The surface covered by the binder was mostly helical, with a few loop residues, and it mixed hydrophobic side chains with polar and charged ones. It belonged to an EF-hand domain-containing protein from Gigasporaceae. All structures and binding changes described here were computed, and none was checked by measurement.

Target sequence: MASKLSNEELKKIFNTFDNNGNGKLSYSEIESTVLRTYPEFSSRKKVIMRAYKQADGSKNGYIEIGEFGIFLDSLNHFYELYEIFQKIDKDHDGRINFDDFKKGRKVLKLIDLSEAELKAEFDKIDMNHGGLILFDEFCNYAIKRNIAAQVH

Starting sequence of the 68-residue minibinder: QSVSASIRAMMRRILRRNRKKLKGGAIIEFLLFPAKLEELIKSGKATEESVKKVERKLERKIREKRRQ

Each trial placed substitutions in the best binder so far, the incumbent, and was judged against it. The starting design had no reliable modelled pose.

With Leu22Ala + Pro34Ala + Lys36Glu + Val51Leu, predicted binding got far better, and the variant became the incumbent. A defined complex emerged, in which Glu36 formed a salt bridge with target Lys12, despite lying near target Glu9. Ala22 and Ala34 only grazed target Tyr38 and Thr37, respectively, and Leu51 made no lasting contact. Removing a proline may have steadied the binder's second helix, but no substitution could be credited individually.

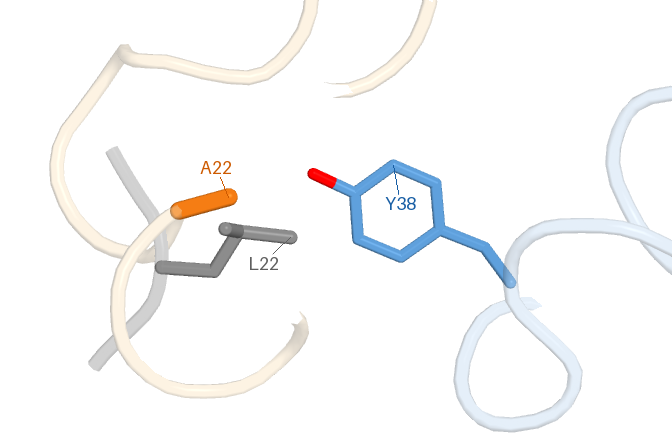
Leu22Ala near target Tyr38, with the old binder laid onto the new pose, the old side chain gray, the new one orange and target residues blue. In every panel, a dashed line is a polar contact in that particular model; the description keeps to bonds found in a majority of the models.

The consequence of Ala26Glu for complex formation was a predicted gain, and it was kept. In this binder loop, alanine had made a backbone hydrogen bond to target Asn76, whereas glutamate merely brushed Asn76 and Tyr38. Binder Leu31, however, now packed against target Ile13, so the benefit may have been indirect.

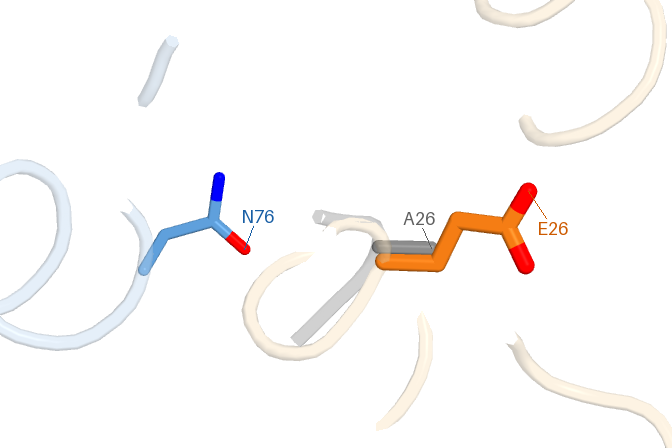
Ala26Glu beside target Asn76.

Arg19Met + Glu26Ala + Leu31Asp + Lys61Ile made modelled binding much weaker, and no dependable pose remained. Arg19, in the first helix, had hydrogen-bonded to the backbone of target Thr37 and lain against Tyr38 and Pro39. Leu31 had covered target Ile13 and Thr37, where a charged aspartate would plausibly be costly to bury. Positions 26 and 61 had made only light contact, although the former lost its helpful glutamate.

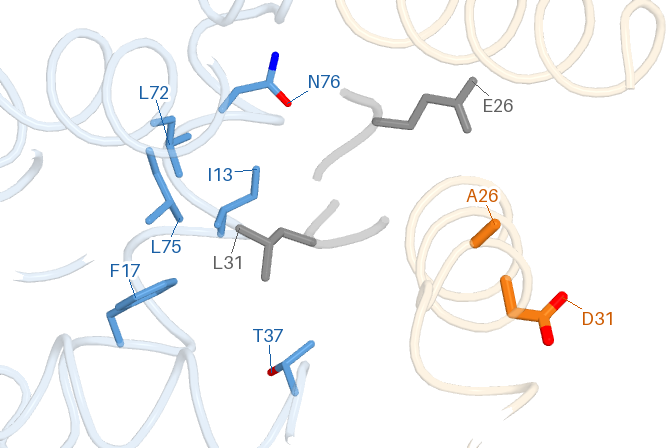
Leu31Asp and Glu26Ala laid onto the earlier pose, with target residues including Ile13, Thr37 and Asn76.

When it came to Gly24Pro + Gly25Ser + Lys61Arg, predicted binding improved, and all three were carried forward. Gly24 had scarcely reached the target, but proline packed against its Tyr79, Glu80 and Glu83. Ser25 traded a backbone hydrogen bond to target Asn76 for contact with Glu80. In the third helix, Arg61 turned a glancing contact into a salt bridge with target Glu9. These additions, perhaps helped by a stiffer loop, apparently outweighed losses that included the Glu36 salt bridge and Leu31's contact with target Ile13.

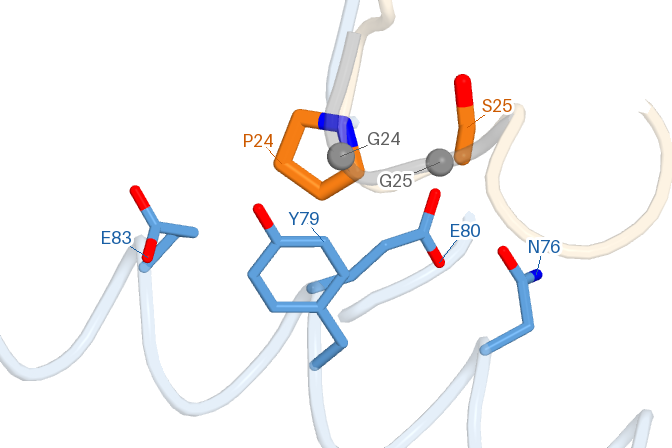
Gly24Pro and Gly25Ser with target Asn76, Tyr79, Glu80 and Glu83.

For Ile27Thr + Phe30Val + Glu39Arg, all in the second helix, the computed result was a loss. Ile27 had nestled among target Tyr38, Phe41, Leu75, Asn76 and Tyr79, and threonine stopped packing against the last two. Valine kept phenylalanine's contact with target Tyr38 but lost Thr37. Arg39 put a positive charge beside target Lys12, where glutamate had formed a salt bridge. New backbone hydrogen bonds to target Asn76 and a restored Glu36 salt bridge did not appear to compensate.

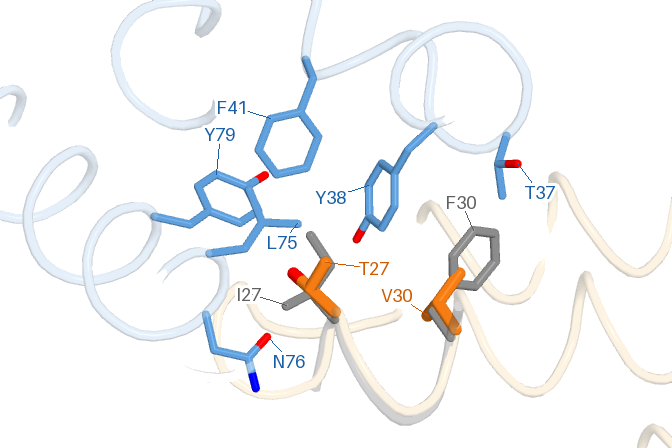
Ile27Thr and Phe30Val among target Thr37, Tyr38, Phe41, Leu75, Asn76 and Tyr79.

Phe30Tyr left predicted binding about where it was, so the incumbent stood. The ring still rested on target Thr37 and Tyr38, and tyrosine added a hydrogen bond to the Thr37 backbone. That bond may only have repaid the cost of stripping water from its partners.

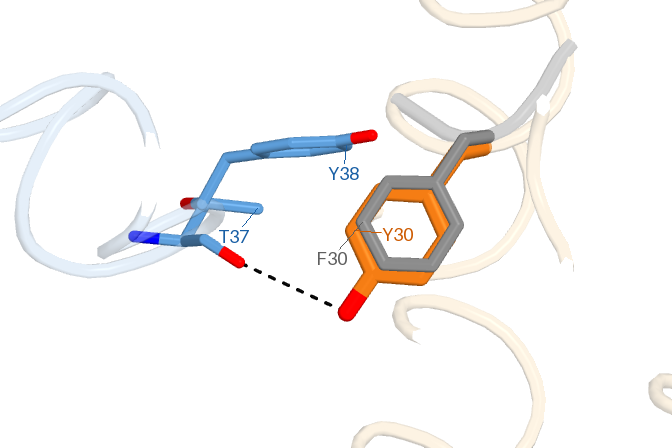
Phe30Tyr with target Thr37 and Tyr38.

With Val3Ser + Ser6Ala + Ser25Gly, modelled binding again stayed much the same, and the variant was set aside. Binder positions 3 and 6 had no persistent target contact before or after. Gly25 gave up target Glu80 and recovered the backbone hydrogen bond to Asn76, which suggested that serine was not essential here.

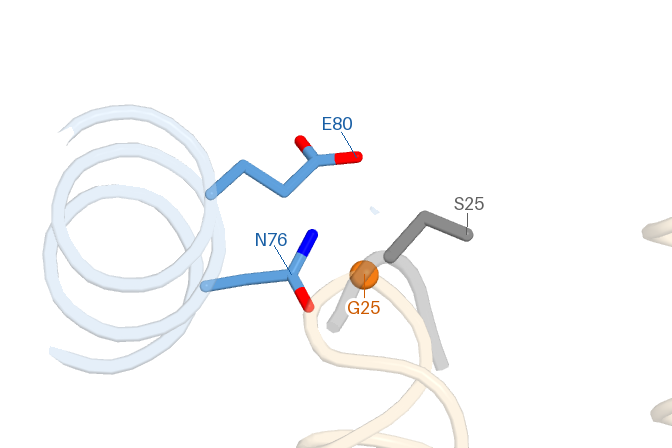
Ser25Gly with target Asn76 and Glu80.

The effect of Ile28Thr + Glu29Asp + Leu32Ala + Arg61Asp was a large predicted loss. Ile28 had bridged target Met1, Ala2, Leu5, Leu72 and Asn76. Threonine kept only the last two, though it hydrogen-bonded to Asn76. Ala32 retained target Ile13 but no longer reached Glu9, Asp61 forfeited the salt bridge to Glu9, and Asp29 lost a faint contact with target Met1. Reduced hydrophobic coverage and the reversed charge could both have contributed.

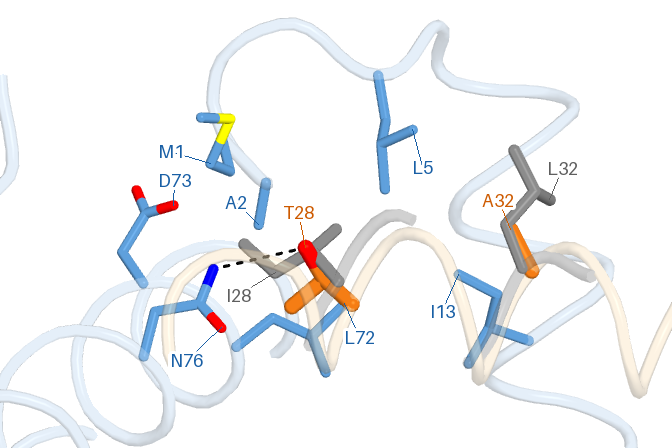
Ile28Thr and Leu32Ala with target residues including Met1, Leu5, Ile13, Leu72 and Asn76.

Ile27Leu + Leu32Met + Glu38Met + Glu39Arg made expected binding far weaker. Leu27 kept the same neighbours as isoleucine, and Met32 added target Leu5 to Glu9 and Ile13. Met38, however, exchanged a salt bridge with target Arg36 and packing on Thr16 for contact with Thr37, while Arg39 lost the bridge to target Lys12. The missing ion pairs offered one explanation, but the trial did not separate them from the hydrophobic changes.

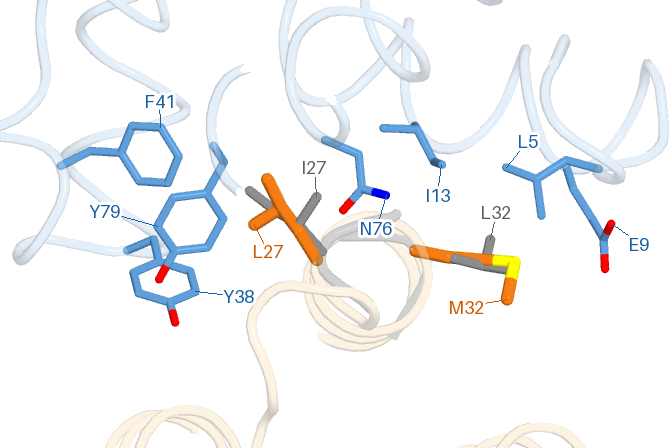
Ile27Leu and Leu32Met with target residues including Leu5, Glu9, Ile13, Tyr38 and Phe41.

As for Lys23Arg, predicted binding hardly moved, and lysine stayed. Neither side chain at this loop position held a steady contact with the target, and the charge was unchanged.

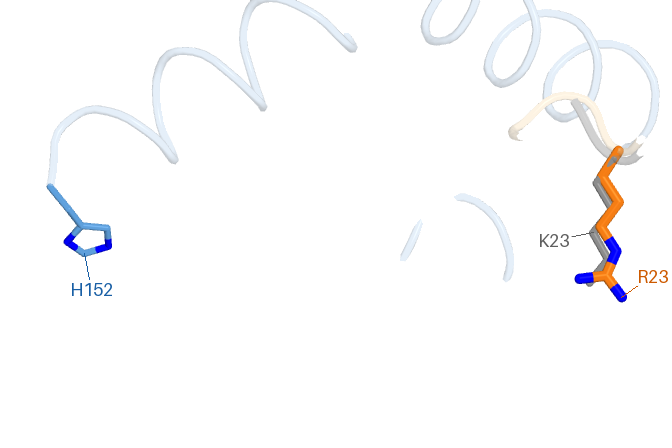
Lys23Arg with target His152.

The outcome of Ser25Glu + Glu26Met + Glu39Gln was a large computed loss. Glu25 brought a negative charge close to target Glu80, and neighbouring Pro24 lost contact with target Glu83. Met26, like glutamate, only skimmed target Asn76. Gln39 still lay against target Lys12 but could not form a salt bridge. Repulsion in one place and lost attraction in another probably added up.

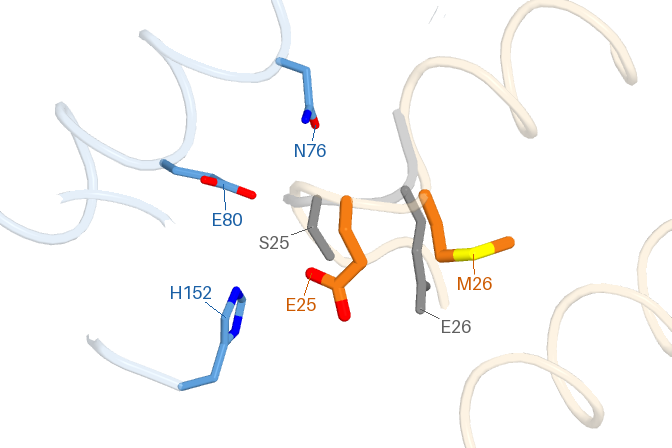
Ser25Glu and Glu26Met with target Asn76, Glu80 and His152.

Leu32Met made predicted binding much weaker. Methionine packed against target Glu9 and Ile13 just as leucine had, and the only contact lost was between binder Ile28 and target Leu5. The contacts hardly explained so large a drop, though branched leucine may have fitted better than a flexible, unbranched chain. This substitution might therefore have sufficed for the earlier loss that included it.

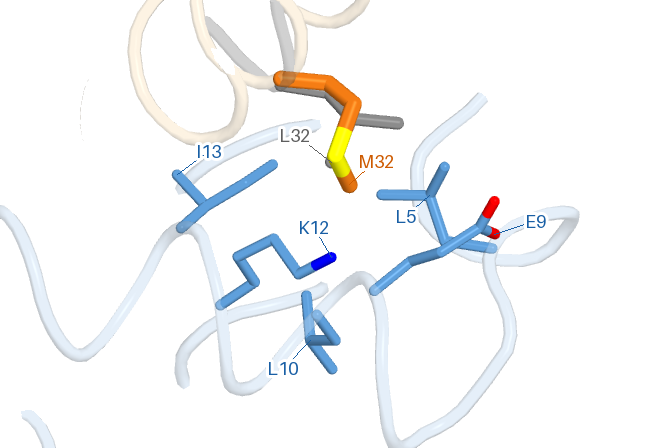
Leu32Met with target Leu5, Glu9, Leu10, Lys12 and Ile13.

With Phe30Glu + Leu32Glu + Glu36Leu + Lys65Leu, modelled binding got far worse, and no trustworthy pose was found. Glu36 and Lys65 had been marginal contacts. The likelier trouble was charge replacing the ring over target Thr37 and Tyr38 and the leucine beside target Ile13 and the acidic Glu9.

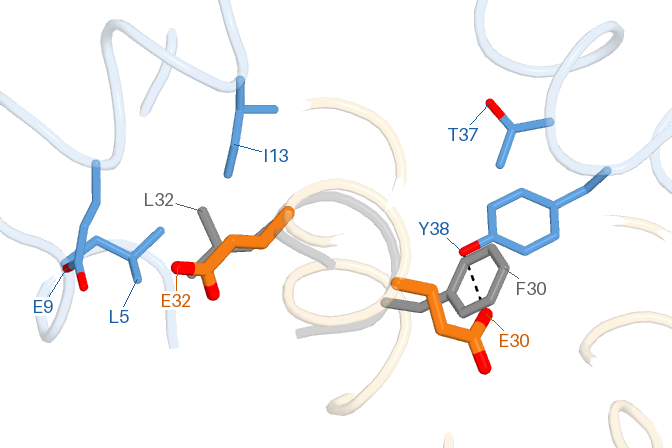
Leu32Glu and Phe30Glu with target Leu5, Glu9, Ile13, Thr37 and Tyr38.

For Phe30His + Leu32Thr + Ala34Ser, the prediction was a large loss. His30 kept target Tyr38, adding a backbone hydrogen bond, but stopped packing on Thr37. Thr32 held target Ile13 and lost Glu9, while Ser34 remained peripheral. Binder Pro24 and Ser25 also lost contacts with target Glu83 and Glu80, respectively. Smaller, more polar residues at 30 and 32 seemed to cover this surface less well.

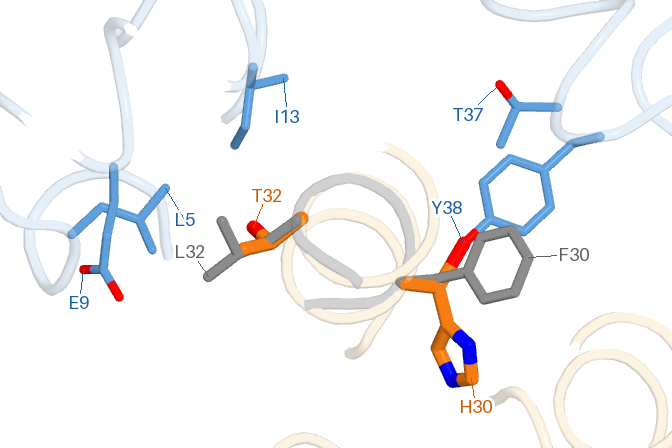
Leu32Thr and Phe30His with target Leu5, Glu9, Ile13, Thr37 and Tyr38.

Ile28Asn made computed binding weaker. Asparagine touched target Leu72 and hydrogen-bonded to its backbone, but gave up packing with target Met1, Ala2, Leu5 and Asn76. Binder Pro24 also lost target Glu80. As with threonine earlier, a hydrogen bond appeared to be a poor substitute for isoleucine's broad nonpolar contact.

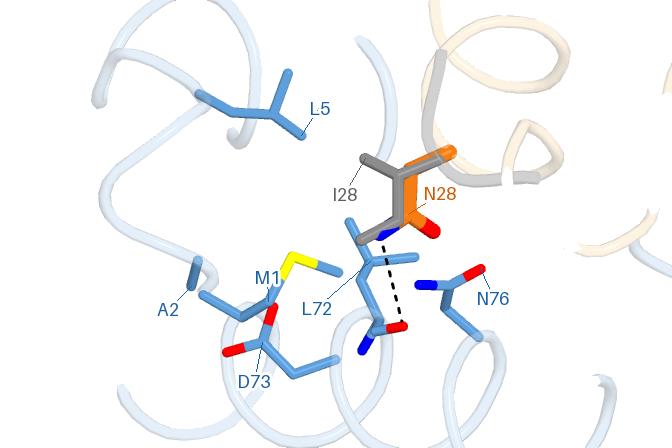
Ile28Asn with target residues including Met1, Ala2, Leu5, Leu72 and Asn76.

When it came to Glu29Lys, predicted binding got worse. Glutamate had only grazed target Met1, and lysine made no regular contact. So small a difference did not explain the result, although longer-range electrostatics might have mattered.

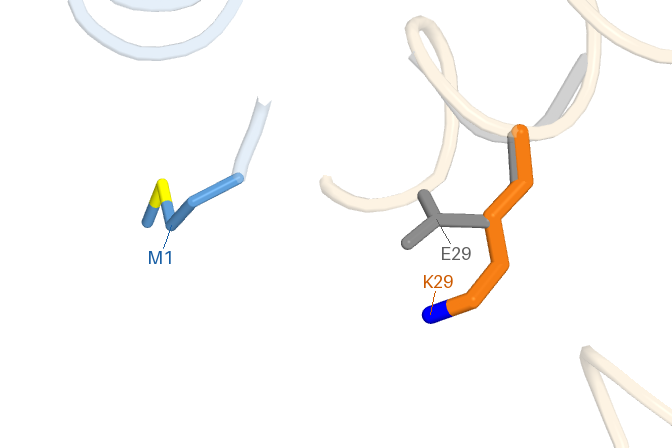
Glu29Lys near target Met1.

The best design overall was thus the incumbent from the fourth trial, carrying Leu22Ala + Gly24Pro + Gly25Ser + Ala26Glu + Pro34Ala + Lys36Glu + Val51Leu + Lys61Arg. It had a confidently modelled interface and was predicted to bind far better than the start.

Final sequence: QSVSASIRAMMRRILRRNRKKAKPSEIIEFLLFAAELEELIKSGKATEESLKKVERKLERRIREKRRQ

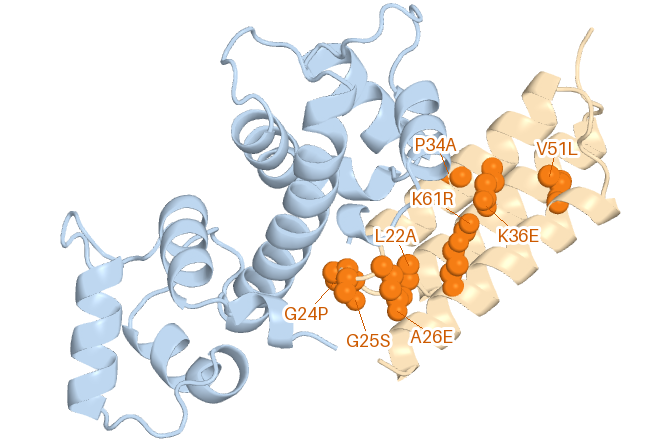
The final complex, with the target pale blue, the binder pale orange and side chains that differ from the start as orange spheres.

The predictions favored a hydrophobic face on the binder's second helix. Ile27 lay against target Tyr38, Phe41, Leu75 and Tyr79, Ile28 against target Leu5 and Leu72, and Leu32 against target Glu9 and Ile13. Single substitutions supported Ile28 and Leu32 most directly. Position 30 accepted phenylalanine or tyrosine over target Thr37 and Tyr38, with Leu31 and Ala35 extending the face.

Around this core, the models favored complementary charges, although these were tested only in combinations: binder Glu38 with target Arg36, Glu39 with target Lys12, Arg61 with target Glu9, and Arg19 with target Glu40. The preferred loop had Pro24 against target Tyr79, a small neutral residue at 25 and glutamate at 26. The predictions argued against shrinking the core or making it polar, methionine at 32, lysine at 29, and like charges beside target Lys12 or Glu80.